Researcher: The target is a FERM domain-containing protein from Scleractinia, the stony corals, possibly just one domain of it. The binder is an 85-residue minibinder.

Target: MSLSFLRSSSSIIQCQVVLLDNSQFITSFEQKTVKGNELLDRVCDKIQVPLYYKQYFGLQYIDREDGELVWLNLEKELPPQRKSKPLLFQFAVKVFPRDPLKVEENLQWLILLQVKALINRGKFSLPVSKHAMIDGFYVQATLGDFSGKRHKPGYLEELLGLFYFPPTGINTDENISEESYEVMVKDLHKSHRGMTRKEAVSAALDVCKELDNYGACLHYGINDHNGEEVVFCVTVDGMRICHLKSKFPEVGEVCHSFQWRDIISMFCDNAKFYMYVEETKEEQKSTCHVFRFSKGLFAYKAAQRLMIDAENHQKFFFEDNPESATLIRSRSLEMQSLNRIRNGSLLSAKLNLSFRKQK

Starting design: MIDIKLKDVKSAKEVLRKNKKELRKMLREKRRDIYKYVIEPTEHDGKNIFSLVIKLKDGKYIYIATGEDEEQVEFVKFLIVIALS

Predicted starting complex, target first:
């Protein structure tokens, strides 16, 4: 018995990952340090996500300092493990494809599961009829054709999950009962007889992709100018900034809607998030939007999380639009150079430098 | 305030199902009122009992589950944080 081998149990890092179907994946590393990428690779291998599609997914955990559910940084070591306790993660969609029907069938399934989870958490506002349509297709995809012998009253509760009738109740008409909703879904399931799993998943995603909040990753902040609470809706197309409502649906009216091509620069400074936006190309004007966060000592983390998520989604946009990426990089580098000159001192060149795109 | 009898936590799914109505109400009405989630150890008949507690910003507490297995109570906490975040 070697002394090194006797000590191997003290160097084991145990991870427990909740998957999108609410099952668990448990894995262990027998080394002192493991990067987040290594864990995500094992999860993706387990659930048959090809390496090419790994960038659409991530792992979430609870940050011990502020209690927030946050994305694991894939380039850094896993969070510190407390003695004998496994590290807990949730596998989730980090970036939603603009058209979920253009990805592989297995990814379509995972995206559908993620949308259903967000609906159950009250993140999507949708009519009862749309909710029931999604669930009806999901049931057909999972169980196949309705069978009175196999699908006895109550069969939907376990399949649709603990919160299948929306937990908020307010993304549906308050006049509908849980029992009436179950009947709606059952009738839709029956109406889908003969529909294949692939057809049902595609049909569900056709409904999902048209929802107002499809593909939106939410962040919360405060407009530093006027003190209004806002919700950032980050997508592959851009960023919407909406009023925050105290009641569901918490995402209120749109204050701003920016495409990634119009956002010249984003950065954090002094626990605030800064965004420079080109308002009109012909006039070459830009505007700086500034946001703060209500996290006290941890406001800097909230700002950084928004910036990182926004930059990650912006990458997806630029991969589809390389000409826009070249232009924005040029503008961003020029702005950074002016910032360094201004910080080193002798010039008062303005951050909202006018850019003129040559054609 | 919820008066929850002491029980073994045998399944995170069972705890979520048992508390379904209260968790729905919290998501609908009180999600933004949550200050933090805590696991409080207490002693009962010479055994450590771990209680999952939701602390609200107004200082009120909601007791969700108890169990003798701290690891399982931590997992239930994780699932509830996901559901309410």
């Amino acid at each position: 018995m070697s002394l090194s081998f006797l000590r191997s149990s003290s160097s084991i890092i145990q991870c427990q990952v909740v998957l999108l179907d609410n099952s668990q994946f448990i894995t262990s590393f027998e080394q002192k340090t493991v990067k987040g990428n290594e864990l995500l690779d094992r999860v993706c291998d387990k659930i048959q996500v090809p390496l090419y599609y790994k960038q659409y997914f991530g792992l979430q955990y609870i940050d011990r300092e502020d209690g927030e559910l946050v994305w694991l940084n894939l380039e850094k070591e896993l969070p510190p493990q407390r003695k004998s306790k496994p590290l807990l993660f949730q596998f989730a969609v980090k970036v939603f494809p603009r058209d979920p029907l253009k990805v592989e069938e297995n990814l379509q399934w995972l995206i559908l599961l993620q949308v259903k989870a967000l609906i159950n958490r009250g993140k999507f506002s949708l009519p009862v009829s749309k909710h029931a349509m999604i669930d009806g297709f999901y049931v057909q995809a999972t169980l196949g054709d309705f069978s009175g012998k196999r699908h006895k009253p109550g069969y939907l509760e376990e399949l649709l999950g603990l919160f299948y009738f929306p937990p908020t109740g307010i993304n549906t008409d308050e006049n509908i009962s849980e029992e009436s909703y179950e009947v709606m879904v059952k009738d839709l399931h029956k109406s889908h007889r003969g529909m294949t799993r692939k057809e049902a998943v595609s049909a569900a995603l056709d409904v999902c992709k048209e929802l107002d909040n499809y593909g939106a990753c939410l962040h919360y902040g405060i407009n530093d100018h006027n003190g209004e609470e806002v919700v950032f809706c980050v997508t592959v197309d851009g960023m919407r900034i909406c009023h925050l409502k105290s009641k569901f649906p918490e995402v209120g009216e749109v204050c701003h809607s920016f495409q990634w091509r119009d956002i010249i620069s984003m950065f954090c400074d002094n626990a605030k998030f800064y965004m420079y936006v080109e308002e009109t190309k012909e006039e070459q004007k830009s505007t700086c939007h500034v946001f703060r966060f209500s996290k006290g000592l941890f406001a800097y983390k909230a700002a950084q999380r928004l910036m990182i998520d926004a930059e990650n989604h912006q990458k997806f946009f630029f991969e589809d639009n390389p000409e826009s990426a070249t232009l924005i990089r040029s503008r961003s580098l020029e702005m950074q150079s002016l910032n360094r000159i201004r910080n080193g001192s002798l010039l008062s060149a303005k951050l909202n430098l006018s850019f003129r795109k040559q054609k | 305030m919820i008066d929850i009898k002491l029980k073994d936590v045998k399944s995170a799914k069972e705890v979520l199902r048992k508390n379904k109505k209260e968790l729905r109400k919290m998501l609908r009405e009180k999600r933004r009122d949550i200050y933090k989630y805590v696991i409080e150890p207490t002693e009962h008949d010479g055994k450590n009992i771990f209680s999952l507690v939701i602390k609200l910003k107004d200082g009120k507490y909601i007791y969700i589950a108890t169990g003798e297995d701290e690891e399982q109570v931590e997992f239930v906490k994780f699932l509830i944080v996901i559901a309410l975040s």

How does it sit?

Modeller: Every structure and change in binding here is predicted, not measured. Two binder helices meet the target. In the first, Leu16, Leu23 and Leu27 rest on target Leu162, Phe163 and Pro167, while Lys20 and Arg24 pair with target Glu178, and Arg31 and Arg32 with target Glu250. In the second, Phe75, Phe78 and Ile82 cover a largely hydrophobic sheet, and Glu70 and Glu74 pair with target Lys85. The best design so far serves as the template for each variant.

Researcher: What does E74I/F78K do?

Modeller: It is predicted to be strongly deleterious, and no reliable pose emerges. Isoleucine cannot keep Glu74's salt bridge to target Lys85. Lysine brings a charge where Phe78 lay against target Val18, Ile62, Leu88, Phe89 and Gln90, a mostly oily patch. Either could be costly.

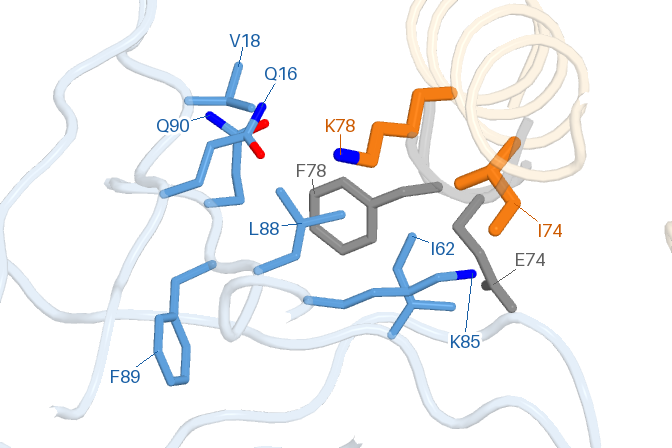
F78K and E74I near target Ile62, Lys85 and Leu88, with old side chains gray, new ones orange and target residues blue. In every panel, a dashed line is a polar contact in that particular model; the text follows the consensus of the predictions, so the two can differ.

Researcher: And R28H/L79M?

Modeller: The prediction is neutral, so the template stays. His28 only grazes target Gly169 and Phe248, where arginine rested on Thr168. Met79 meets target Val18 just as leucine did, a conservative hydrophobic swap.

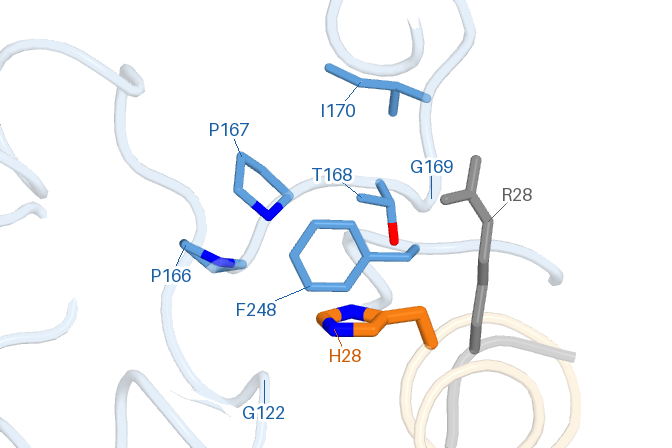
R28H beside target Thr168, Gly169 and Phe248.

Researcher: What about L23R/L27F, in the first helix?

Modeller: That pair is predicted to destabilize the complex. Arg23 gives up leucine's packing on target Phe163 and only brushes nearby residues. Phe27 keeps target Pro167 but trades Arg121 for Phe248. A charge at a hydrophobic contact may be the trouble, though the larger ring could contribute.

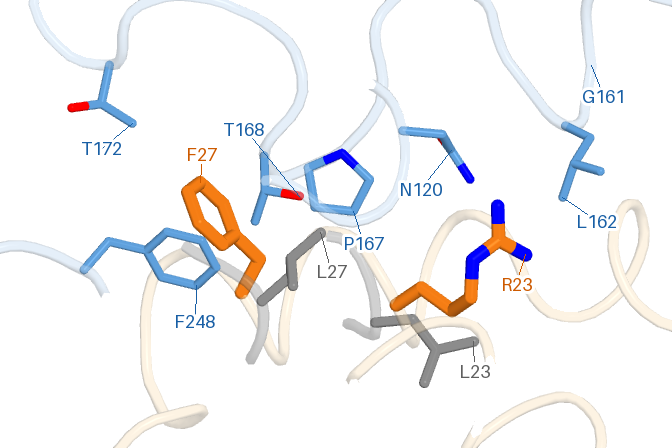
L27F and L23R among target Leu162, Pro167 and Phe248.

Researcher: How does E70Q/F78V fare?

Modeller: It is predicted to be deleterious. Uncharged Gln70 lets go of target Lys85, and the short Val78 reaches only Leu88 of the target patch that phenylalanine covered. The binder shifts, and its Lys20 loses the salt bridge to target Glu178.

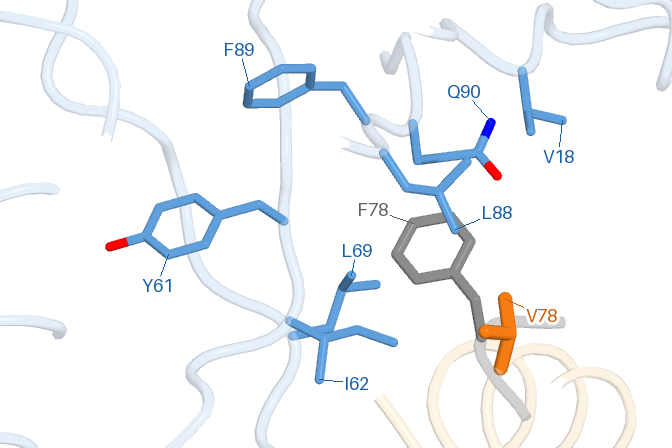
F78V facing target Val18, Ile62 and Leu88.

Researcher: Suppose the edits are R24I/F78M.

Modeller: A large destabilization is predicted. Ile24 packs on target Phe163 and Phe165 but forfeits arginine's salt bridge to Glu178. Met78 retains most of phenylalanine's partners, although target Val18 drops out and the pose moves. A flexible chain may fill this site less well than a flat ring, but the two edits cannot be separated.

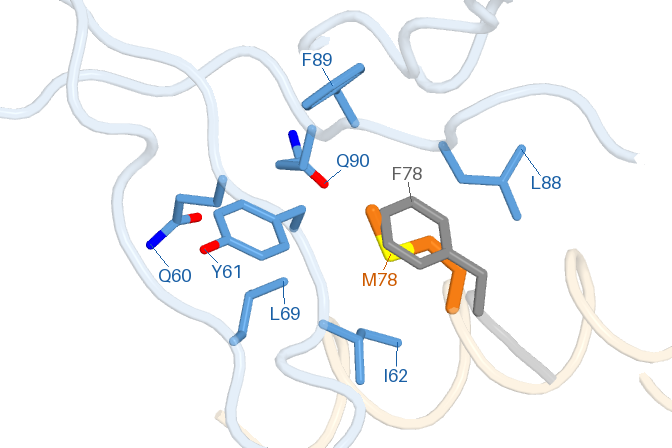
F78M against target Ile62, Leu69 and Leu88.

Researcher: What happens with R31D/F78L?

Modeller: This is predicted to be highly deleterious, with no dependable pose to inspect. Arg31 hydrogen-bonded to the backbone of target Arg121 and paired with Glu250, which aspartate would tend to repel. Leucine also offers less surface than Phe78.

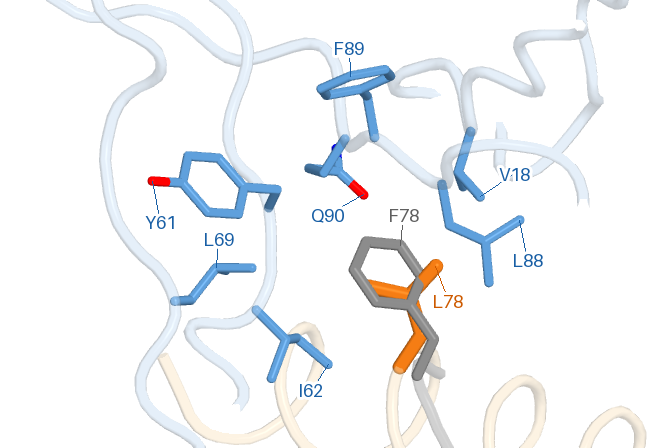
F78L near target Val18, Ile62 and Leu88.

Researcher: And F78P/A83V?

Modeller: The complex is predicted to be greatly destabilized. Pro78 holds only target Ile62 and Leu88, and proline, lacking a backbone NH, tends to disrupt a helix. Val83 touches target Phe163 as alanine did. The binder shifts, and its Arg24 and Arg31 lose their salt bridges.

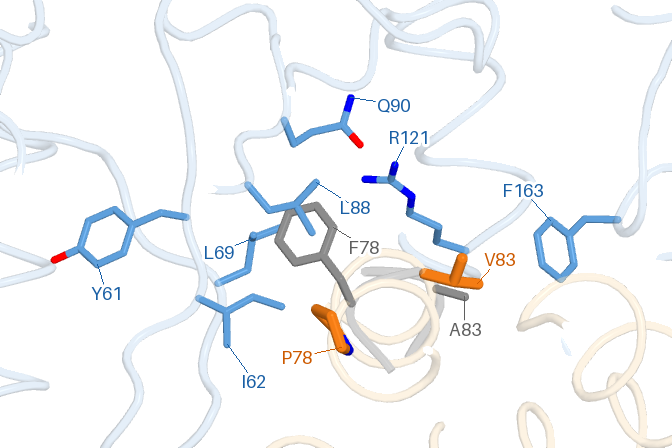
F78P and A83V with target Ile62, Leu88 and Phe163.

Researcher: What comes of E70I/I82Q?

Modeller: It is predicted to be severely deleterious, and the binder's placement becomes uncertain. Position 70 loses the charge that paired with target Lys85. Polar glutamine replaces an isoleucine packed on target Leu69 and Gln90, plausibly weakening the hydrophobic face.

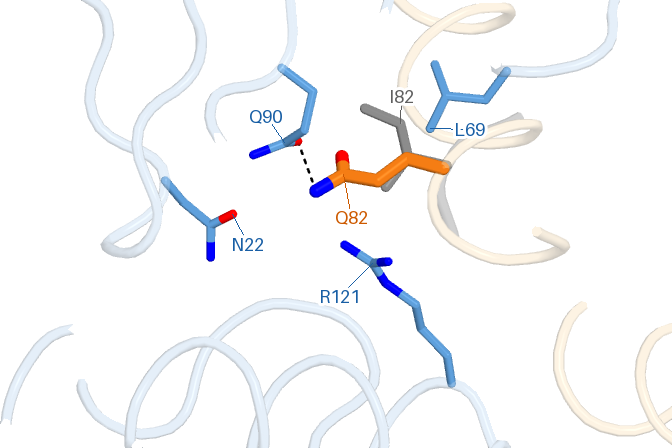
I82Q near target Leu69, Gln90 and Arg121.

Researcher: Are L23I/E70Q tolerated?

Modeller: Together they are predicted to destabilize the complex. Ile23 still meets target Phe163, and Gln70 still touches target Lys85, but without a salt bridge. That lost charge may matter, though binder Leu27, Arg31 and Ile82 also lose contacts.

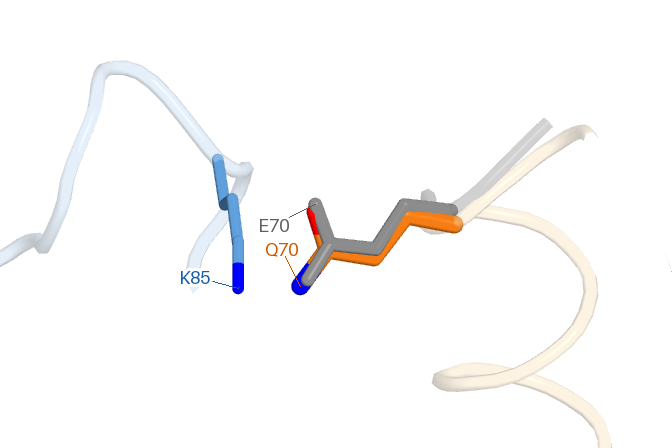
E70Q beside target Lys85.

Researcher: How about K13L/N19H?

Modeller: The predicted effect is neutral, and neither edit is kept. Neither original residue had a steady contact. Leu13 now reaches target Leu162, while His19 stays clear of the target. Binder Lys20 loses its own packing on Leu162, perhaps offsetting the gain.

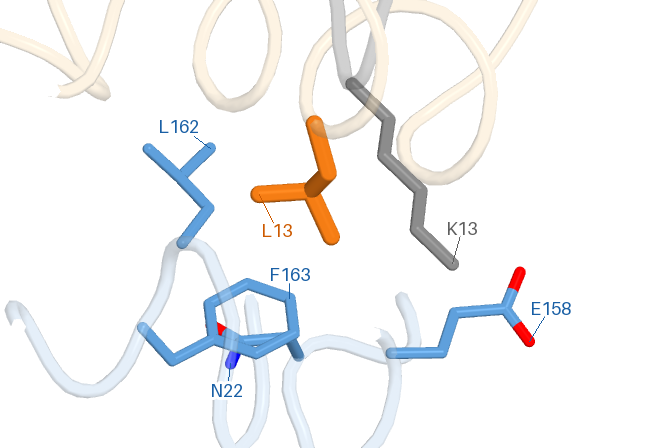
K13L near target Asn22, Leu162 and Phe163.

Researcher: What of F75I/I82H?

Modeller: They are predicted to destabilize the complex severely, leaving no trustworthy pose. Phe75 spanned target Gln16, Val18, Gln24 and Leu88, and isoleucine is shorter. Histidine puts a polar ring where Ile82 met target Leu69. Which matters more is unresolved.

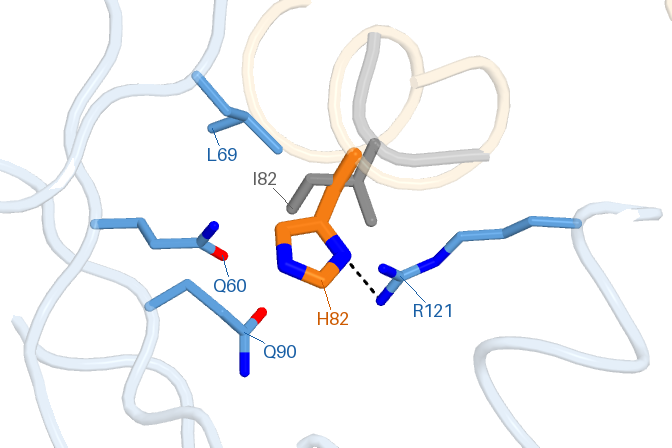
I82H beside target Leu69 and Gln90.

Researcher: And F75M/S85L?

Modeller: This variant is predicted to be beneficial and becomes the template. Met75 keeps only Leu88 of phenylalanine's target partners. Leu85 loses serine's hydrogen bond to target Arg121 but retains the backbone bond to Lys123. Those local losses do not explain the gain, which may come from a shift in pose. Binder Lys13 now bonds to the backbone of target Asn22, while binder Lys20 leaves target Glu178 for Glu157 and the Tyr164 backbone.

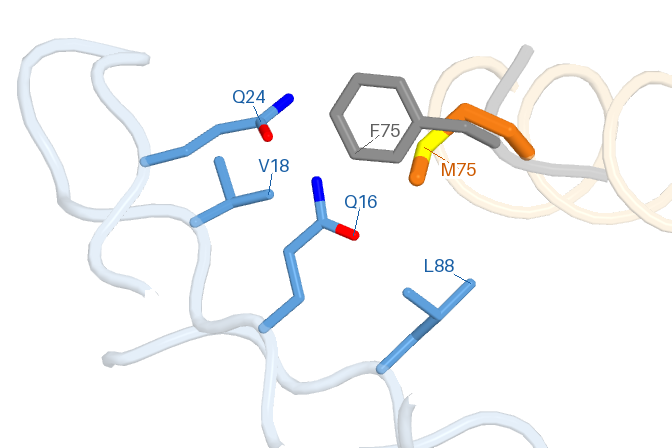
F75M facing target Gln16, Val18, Gln24 and Leu88.

Researcher: On that template, what does E29D/F78L do?

Modeller: It is predicted to be strongly deleterious. Position 29 has no lasting target contact with either acid. Leu78 retains only Ile62 of the target patch under phenylalanine, making lost packing the likelier cause.

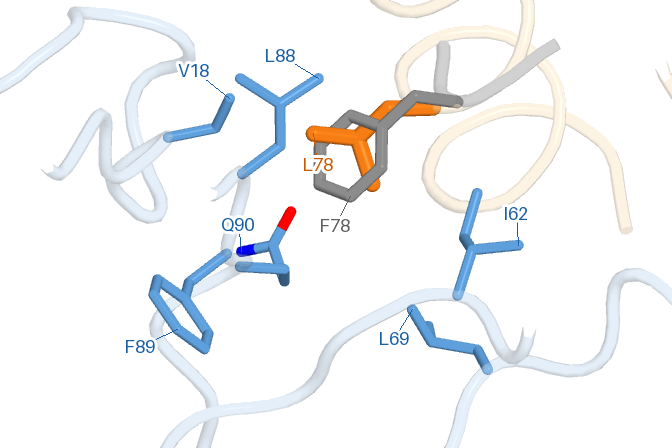
F78L among target Val18, Ile62 and Leu88.

Researcher: And E29D/K77Q?

Modeller: The pair is predicted to stabilize the complex, and both edits join the template. Asp29 remains away from the target, and Gln77 packs on target Ile62 as lysine did. Binder Val38 gains a contact with target Asp66, and binder Glu74 regains its salt bridge to target Lys85. Removing a positive charge near Glu74 might help, but neither edit is isolated. Since E29D is accommodated here, F78L probably caused the previous loss.

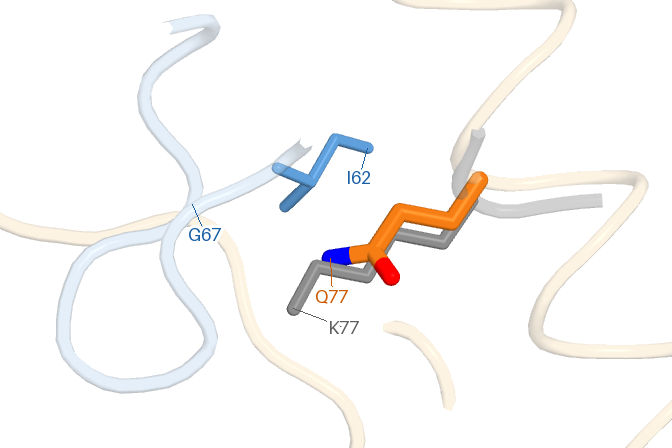
K77Q next to target Ile62 and Gly67.

Researcher: What follows from K21R/K30P?

Modeller: It is predicted to be neutral, leaving the template as it is. Arg21 preserves lysine's salt bridge to target Glu178 and adds one to Glu157, with no clear net benefit. Position 30 makes no steady target contact as either lysine or proline.

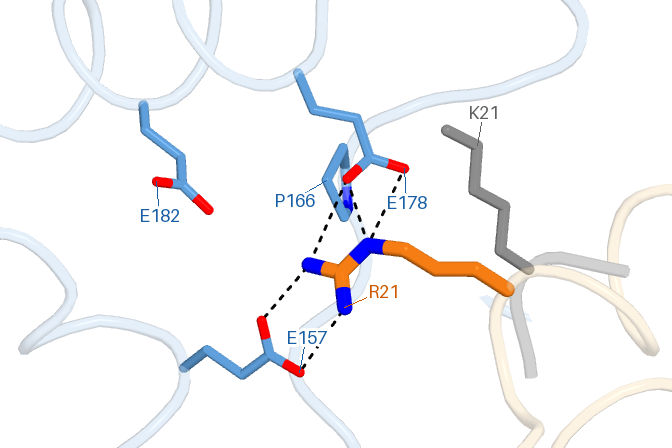
K21R near target Glu157 and Glu178.

Researcher: How does F78L/I82T turn out?

Modeller: A large deleterious effect is predicted. Leu78 keeps target Val18, Ile62 and Leu88 but loses Phe89 and Gln90. Thr82 hydrogen-bonds to target Gln90 but gives up isoleucine's contact with Val18. Binder Lys20 also loses its bonds to the target backbone. The new polar contact apparently cannot make up for these losses.

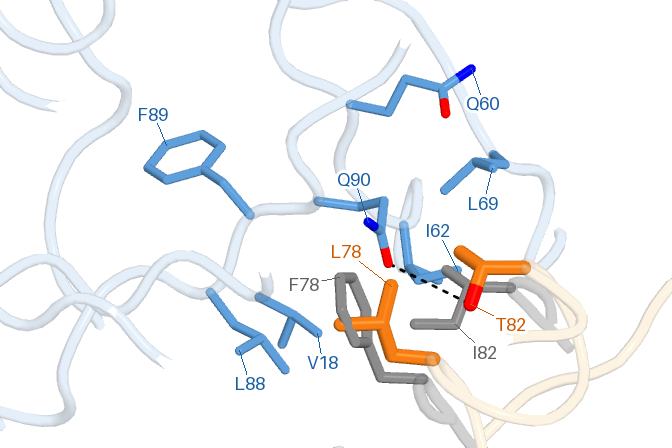
F78L and I82T over target Val18, Leu69, Leu88 and Gln90.

Researcher: Which design is best overall?

Modeller: The one carrying E29D/F75M/K77Q/S85L. It is predicted to bind better than the start, and its interface is modelled with confidence.

Final design: MIDIKLKDVKSAKEVLRKNKKELRKMLRDKRRDIYKYVIEPTEHDGKNIFSLVIKLKDGKYIYIATGEDEEQVEMVQFLIVIALL

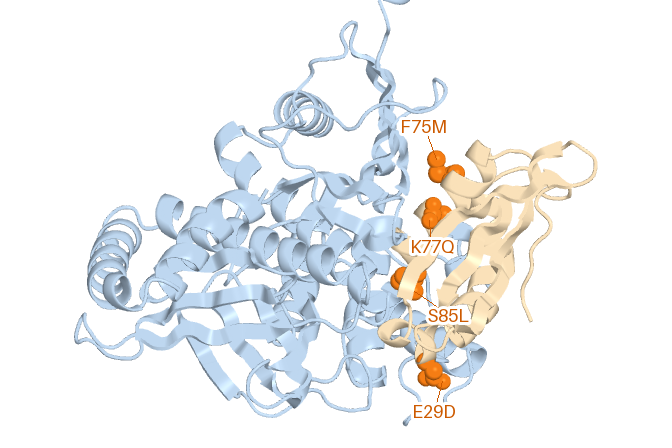
The final complex, with the target pale blue, the binder pale orange and side chains that differ from the start as orange spheres.

Researcher: So what does this target want from a binder?

Modeller: The predictions favor a hydrophobic second helix, with Phe78 over target Val18, Ile62 and Leu88, and Ile82 against Leu69 and Gln90. Every variant replacing either is predicted to be deleterious, though always alongside another edit. Position 75 can take methionine, at least with Leu85. Acids at binder positions 70 and 74 suit the target's basic Arg82, Lys83 and Lys85.

In the first helix, long basic side chains appear favored. Lys21 pairs with target Glu178, while Lys20, Arg24, Arg31 and Arg32 hydrogen-bond to the target backbone. Binder residues 35 to 38 add strand contacts around target Asp66 and Lys295.

The predictions argue against smaller, non-aromatic or charged residues at 78, polar ones at 82, losing the acid at 70 and, more tentatively, replacing Leu23 or reversing the charge at 31.